# Reading a nanobody interface on RelE, mutation by mutation

The target is RelE, the mRNA-degrading endonuclease of the RelBE toxin-antitoxin system.

Target sequence: MSEWDWELTDTARRDFDGLDEHARDRIASKLNEIVTDEWRDPPDHLEPLQGTPHQKLRVGPFRLGCRTDRTEHVLYVLRIRKRGGDAYRSDDD

Starting nanobody (VHH): EVQLVESGGGLVQPGGSLTLSCAASGSLSSFLLMAWYRQAPGKKRELVAEIFDTGGTVYMDSVKGRFTISRDNAKNSVYLQMNSLRAEDTAVYYCAASEDDSDGLVFTHWGQGTLVTVSS

Modelled complex:
């Protein structure tokens, strides 16, 4: 059984540090769930993008740009972006 | 605005070595991602090696242990050291980059390519 880890790029670290504690915990918790999943390796959790080796992962209102290394068993988080919020909700942040 | 210019390609014998260089022209502070791609005749373009702003790297399997990607942020440059070259490494090699204020999902800048031919 492969052991995986996740890492943030410097850009993703800055994105991550700019989030509130709840968002950081939610994102870290999801990444930990993915790299410890006994049934699926991390690439199987991610949404592929056409024409690029990069993938994406949604965590609530956030979208993570990702790159996996199947040989070194590392999930790299390249960037963390908040989607434009609920397409619909009026006064929420 | 930003242009990437590759150099260092040429004809080399199997088992030989080459160093490719890619320099960014124009005013840039940093790239989130830099990479080398290659395209052999009749084949799709493929990612050879990628390097992040942390210095972390990912390689395609067939070049692991033979190729090394590195970057010099002060010179806005990325390099590919190619050792133990094989005929299958023959291709046009392209430099690619993604800026740190992009999504980090798509390379936004591409060079024009430099030809590497591995032949006896």
């Amino acid at each position: 059984m492969s052991e995986w880890d996740w890492e943030l790029t410097d850009t993703a670290r800055r994105d991550f540090d700019g989030l509130d504690e709840h968002a950081r915990d939610r994102i870290a918790s999801k990444l930990n769930e993915i790299v410890t999943d006994e049934w699926r390796d991390p690439p199987d959790h991610l949404e592929p993008l056409q024409g690029t080796p990069h993938q994406k992962l949604r965590v609530g209102p956030f979208r993570l740009g990702c790159r996996t290394d199947r040989t070194e068993h590392v999930l790299y988080v390249l960037r963390i972006r908040k989607r434009g919020g609920d397409a619909y909700r009026s006064d929420d942040d | 605005e930003v242009q990437l210019v590759e150099s260092g390609g040429g004809l080399v014998q199997p088992g030989g070595s080459l160093t490719l260089s890619c320099a960014a022209s124009g005013s840039l502070s940093s790239f989130l991602l830099m990479a080398w791609y290659r395209q052999a005749p009749g084949k799709k373009r493929e990612l050879v090696a990628e390097i992040f702003d942390t210095g972390g790297t990912v390689y395609m399997d067939s070049v692991k242990g033979r190729f090394t990607i590195s970057r010099d942020n002060a010179k806005n440059s990325v390099y590919l050291q190619m050792n133990s070259l094989r005929a299958e490494d023959t291709a046009v090699y392209y430099c690619a980059a993604s800026e740190d204020d992009s999504d980090g999902l798509v390379f936004t800048h591409w060079g024009q390519g430099t030809l590497v031919t591995v032949s006896s």

The site spans RelE's strands, where L78 and Y76 lie among charged residues such as R67, D69 and R79. It also takes in T9, the helical residues D10 and T11, and a loop running from L49 to H54. Residues are numbered sequentially along each chain, without an antibody numbering scheme, and every mutation is in the nanobody.

All the structures and binding effects here are computed, not measured.

## 1. L105D

Suppose someone says L105D improves on the starting design. Do the predictions agree? No, they make it a far worse binder.

In CDR3, L105 rests against RelE's L49 and G65 while its backbone hydrogen-bonds to the target's T52 and H54. With aspartate, no reliable complex emerges. A charge probably sits poorly where leucine covers a nonpolar surface.

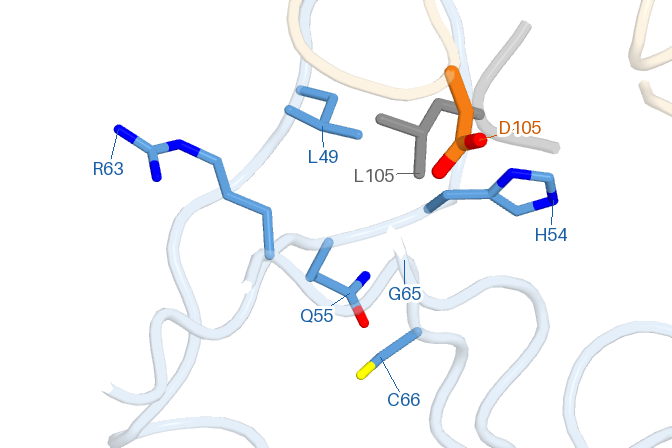
L105D near RelE's L49, H54 and G65, with the old side chain in gray, the new one in orange and target residues in blue. Dashes in these pictures mark polar contacts in a single prediction; the text counts only contacts that most of the models share.

## 2. E50G

Could E50G boost affinity for RelE? No, predicted binding falls sharply.

E50, in CDR2, forms a salt bridge with RelE's R67, and both touches and hydrogen-bonds to its H54. Glycine has no side chain to do these jobs, and the variant cannot be placed with confidence.

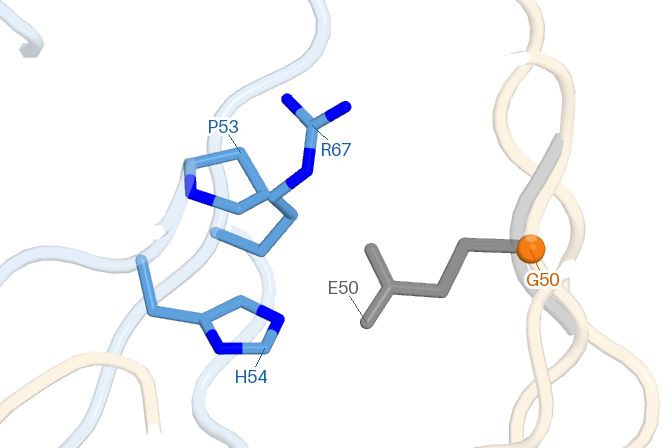
E50G laid onto the earlier design's pose, beside RelE's P53, H54 and R67.

## 3. D53Y

Would D53Y strengthen the nanobody's grip? No, the modelled grip is much weaker.

D53 in CDR2 sits close to a like charge, RelE's D10. Yet it also hydrogen-bonds to the target's T11 and to the backbone of D10 and T11. Tyrosine leaves the binding mode uncertain, suggesting that those bonds, or the compact fit, outweigh any repulsion.

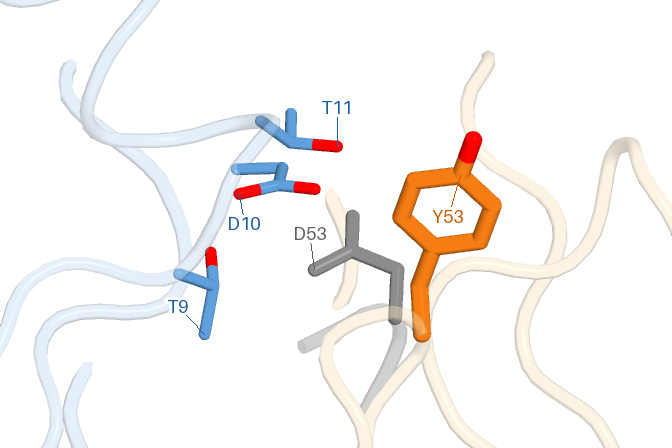
D53Y beside RelE's T9, D10 and T11.

## 4. V58F

Is the V58F variant a better binder than the start? No, it is predicted to be far worse.

V58 in CDR2 nestles against RelE's R67, D69 and Y76. A phenyl ring may be too large for that space, though there is no dependable structure in which to check.

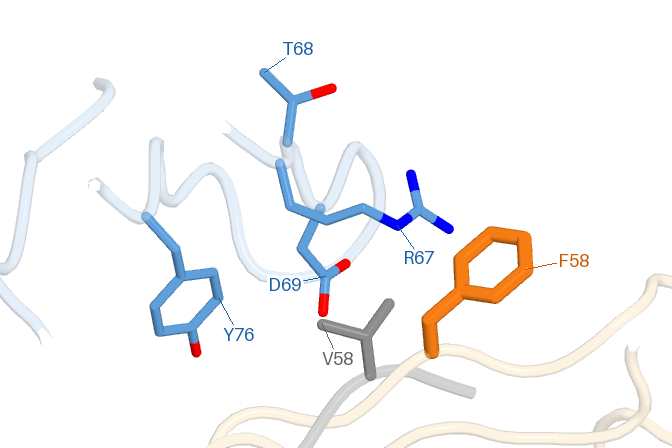
V58F with RelE's R67, D69 and Y76.

## 5. L32Y, V58A and F107R

Could L32Y, V58A and F107R together raise affinity? No, computed binding drops steeply.

In the start, L32 in CDR1 touches RelE's T11, V58 meets its R67, D69 and Y76, and F107 in CDR3 lies against its H54. These mutations add bulk, trim a contact and introduce a charge, respectively. No convincing complex results, and the blame cannot be divided.

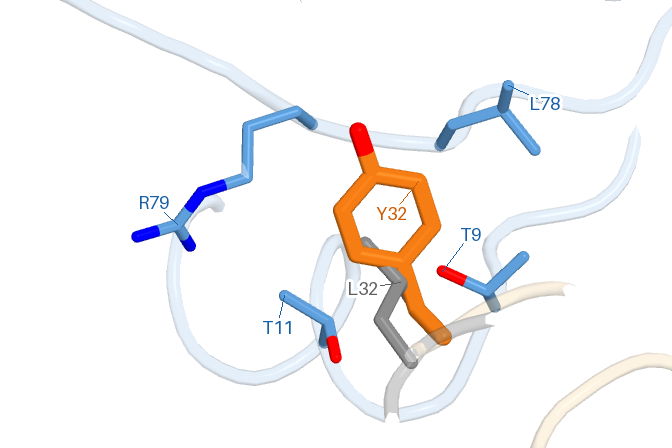
L32Y near RelE's T9, T11, L78 and R79.

## 6. F107T

Would F107T tighten the hold on RelE? No, it is expected to loosen it greatly.

The F107 ring lies against the target's H54, while the threonine variant has no clear placement. A small polar side chain probably cannot replace the broad surface that an aromatic ring offers histidine.

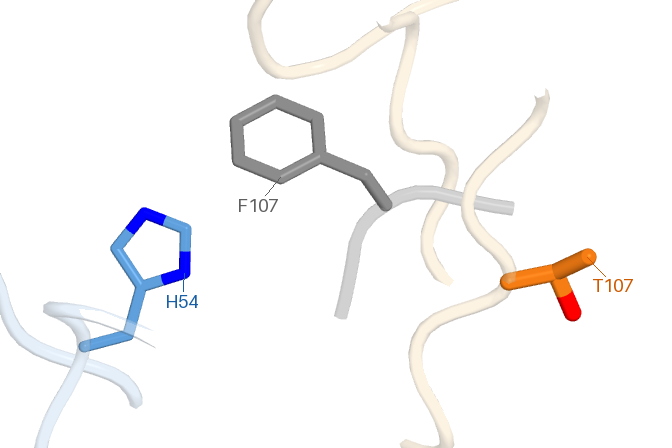
F107T laid onto the earlier design's pose, next to RelE's H54.

## 7. F52I, T54K and V58L

Do F52I, T54K and V58L add up to a better binder? No, the prediction is worse than for the start.

All three CDR2 positions lose contacts. F52 reaches RelE's T9, R67, Y76 and L78, whereas isoleucine keeps only Y76. K54 retains the target's T9 but loses D10, and L58 touches only its R67. The nanobody's L32 gains contact with RelE's R79. Thinner packing plausibly explains the decline, though no mutation is isolated.

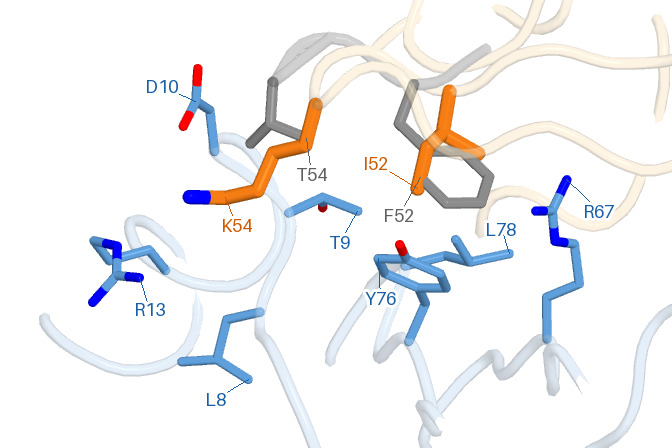
F52I and T54K among RelE's T9, D10, R67, Y76 and L78.

## 8. E50D, T57N and D103G

Could E50D, T57N and D103G boost binding? No, they are predicted to reduce it severely.

The mutations shorten E50, which pairs with RelE's R67, and remove the CDR3 charge that pairs with its R63. T57 in CDR2 only grazes the target's D69 and Y76. Disrupted salt bridges are a reasonable suspicion, but the new complex is too uncertain to interpret.

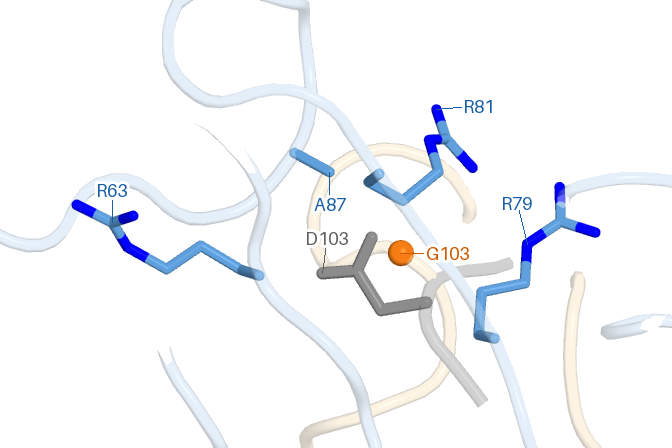
D103G near RelE's R63, R79 and R81.

## 9. L32V

Would L32V strengthen the grip? No, it weakens it in the model.

Both leucine and valine touch RelE's T11 from CDR1. The shorter valine may fit less snugly, but the contacts themselves do not explain the loss.

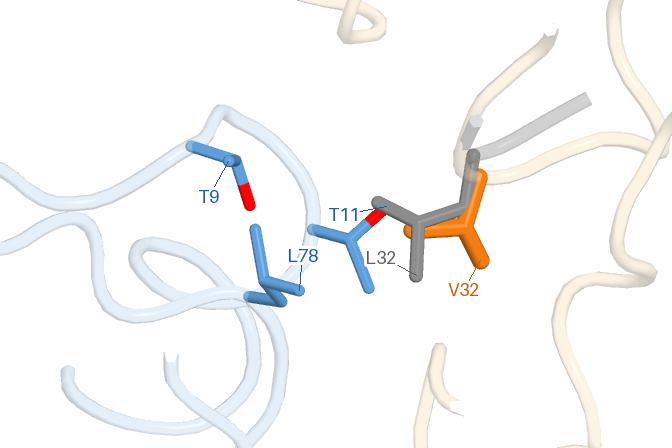
L32V with RelE's T9, T11 and L78.

## 10. E50H

Is it fair to expect a better binder from E50H? No, its predicted binding is far worse.

Histidine can form hydrogen bonds, as E50 does with RelE's H54, but it lacks the negative charge that complements the target's R67. That may be why the variant finds no well-defined position.

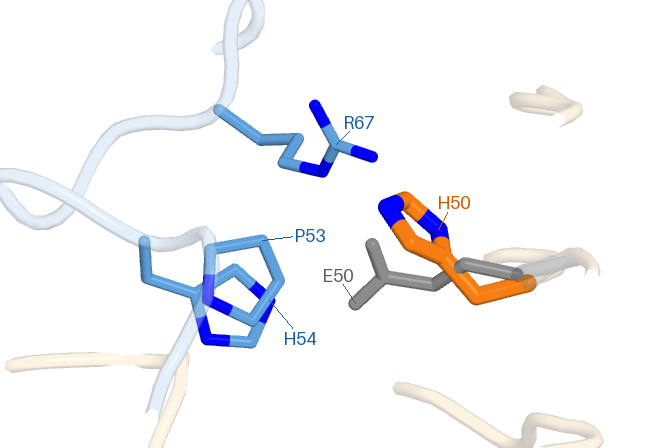
E50H laid onto the earlier design's pose, with RelE's P53, H54 and R67.

## 11. E50D

Could E50D on its own improve affinity? No, computed binding is much poorer, and the start remains the best design so far.

Aspartate keeps the charge but is one methylene shorter, and it yields no trustworthy complex. Taken with glycine and histidine, this suggests that engaging RelE's H54 and R67 requires both charge and reach.

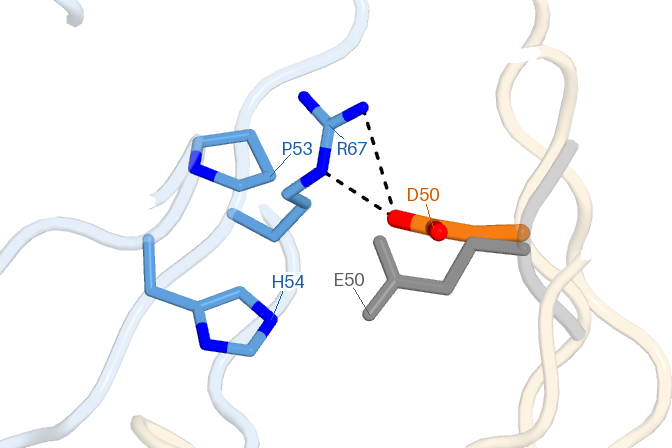
E50D beside RelE's P53, H54 and R67.

## 12. T54N

Would T54N give a firmer grip? Yes, predicted binding strengthens, and this becomes the best design so far.

T54 in CDR2 rests against RelE's T9 and D10. Asparagine keeps the T9 contact, gives up D10 and hydrogen-bonds to the backbone of the target's L8. Its amide suits an exposed strand backbone, which may account for the gain even though framework residue D61 loses its hydrogen bond to RelE's T71.

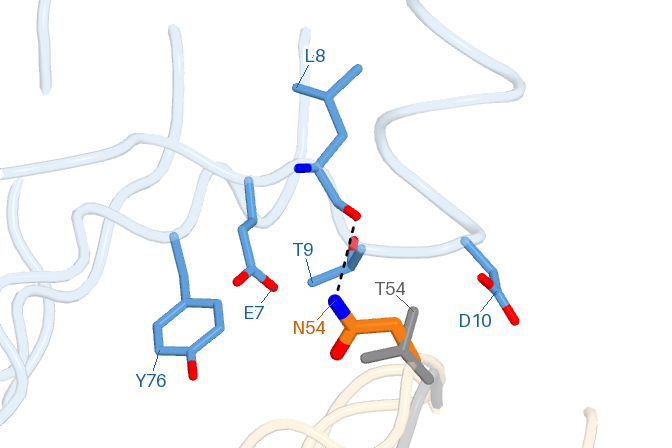
T54N alongside RelE's L8, T9 and D10.

## 13. L33I

Does adding L33I to the T54N design make a better binder? Yes, according to the prediction, and both mutations carry forward.

L33 in CDR1 leans on RelE's L78, whereas isoleucine only brushes its H54 and L78. The nanobody's E50 also loses its packing against the target's H54. These contacts do not explain the improvement. Isoleucine branches closer to the backbone and might help shape the binding surface, but that is a guess.

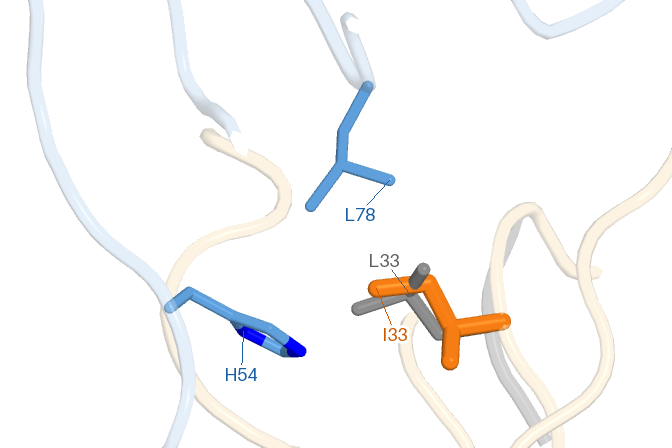
L33I near RelE's H54 and L78.

## 14. F52L

Could F52L lift affinity above that of the best design so far? No, modelled binding falls a long way.

Leucine keeps contact with RelE's T9, Y76 and L78 but loses R67, while the nanobody's I33 settles against the target's L78. An aromatic face can interact favorably with arginine's flat, charged end, so hydrophobicity alone may be insufficient here.

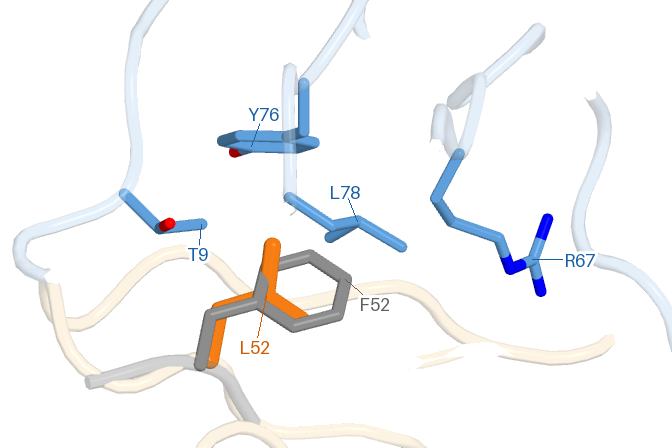
F52L among RelE's T9, R67, Y76 and L78.

## 15. S98I, D101S and G104S

Would S98I, D101S and G104S strengthen the hold? Yes, binding is predicted to improve, and they join T54N and L33I in the best design so far.

These CDR3 residues make little direct contact. I98 newly grazes RelE's H54, and S101 skims its R79 and R81, where aspartate skims only R81. S104 loses glycine's faint contacts.

Elsewhere, I33 now presses against the target's H54 and L78, and L105 against its H54. V58 loses contact with RelE's D69, and S102 loses a backbone hydrogen bond to its R81. The benefit may be indirect, through a better seated loop, and no single mutation can claim it.

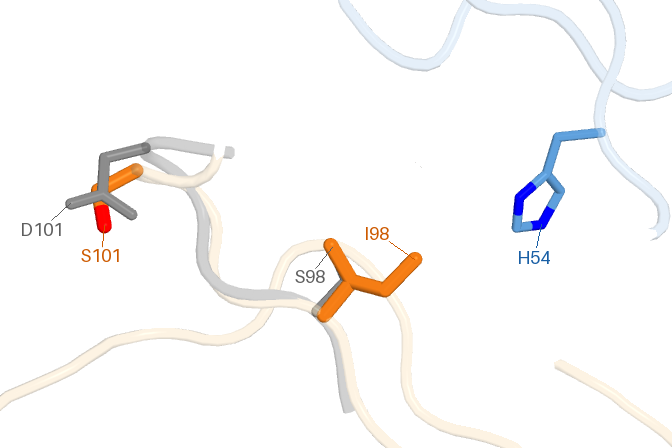
D101S and S98I with RelE's H54.

## 16. F107Y

Does the F107Y variant beat the best design so far? No, predicted binding is about equal, so phenylalanine stays.

Either ring lies against RelE's H54. Given the result with threonine, the ring seems to be what matters, and the added hydroxyl brings no evident benefit or cost.

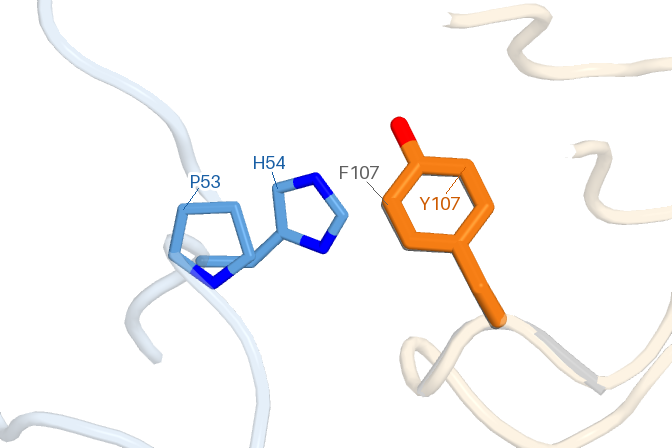
F107Y beside RelE's P53 and H54.

## 17. I98V

Could I98V boost affinity? No, binding is expected to stay level, and isoleucine is kept.

Valine loses the faint contact with RelE's H54. The nanobody's F107 gains contact with the target's P53, while I33 and V106 stop packing against its L78 and T52, respectively. Position 98 appears peripheral enough to accept either branched side chain.

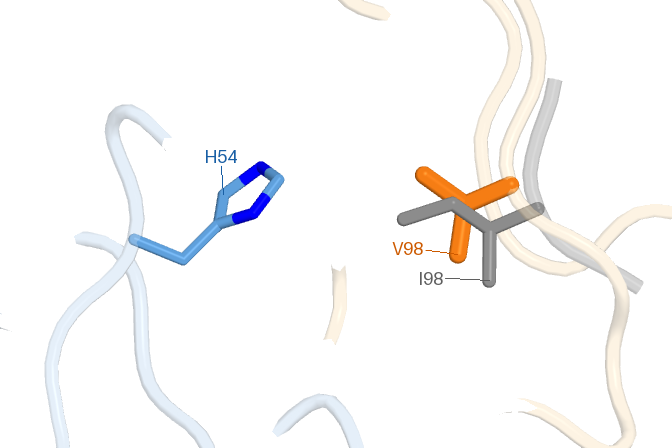
I98V near RelE's H54.

## 18. F52R

Would F52R tighten the grip? No, the computed grip is far weaker.

Phenylalanine sits among RelE's T9, R67, Y76 and L78. Arginine would remove the ring and put a positive charge near the target's R67, a plausible reason why no credible bound arrangement appears.

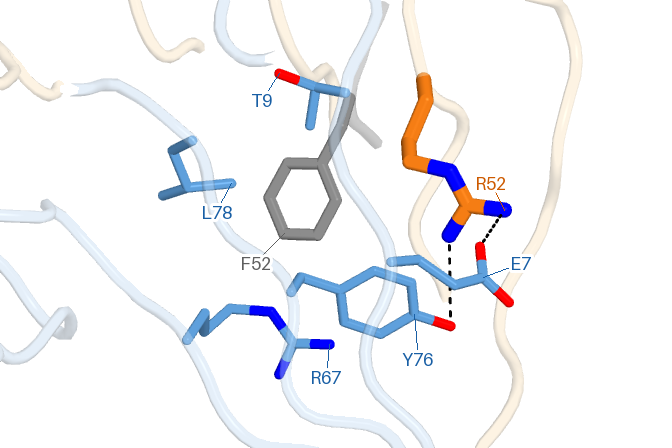
F52R with RelE's T9, R67, Y76 and L78.

## What RelE wants from a binder

The highest-ranked design in this series carries L33I, T54N, S98I, D101S and G104S. It has a confidently modelled interface and is predicted to bind far better than the start.

Its sequence: EVQLVESGGGLVQPGGSLTLSCAASGSLSSFLIMAWYRQAPGKKRELVAEIFDNGGTVYMDSVKGRFTISRDNAKNSVYLQMNSLRAEDTAVYYCAAIEDSSDSLVFTHWGQGTLVTVSS

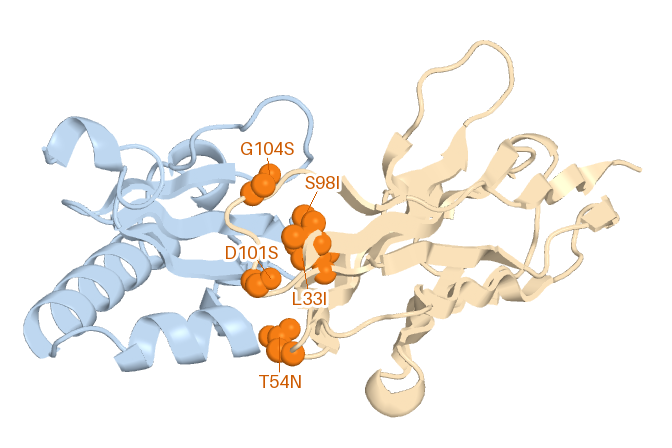
The whole final complex, with RelE in pale blue, the nanobody in pale orange and the side chains that differ from the start as orange spheres.

The predictions favor a closely fitted CDR2. Glutamate at 50 reaches RelE's H54 and R67, and phenylalanine at 52 covers its T9, R67, Y76 and L78. Aspartate at 53 and asparagine at 54 hydrogen-bond to the target's backbone between L8 and T11, while a compact valine at 58 meets its R67 and Y76.

In CDR3, they favor leucine at 105, against RelE's L49 and G65, and phenylalanine or tyrosine at 107, against its H54. Isoleucine or valine at 98 with serines at 101 and 104 is supported only as a group. In CDR1, leucine is preferred to valine at 32, and isoleucine to leucine at 33.

The changes to avoid, on these predictions, are shortening or neutralizing E50, losing the ring at 52 or 107, putting a large ring at 53 or 58, and placing an acid at 105. Even conservative swaps deserve caution, since E50D and F52L both carry large predicted costs.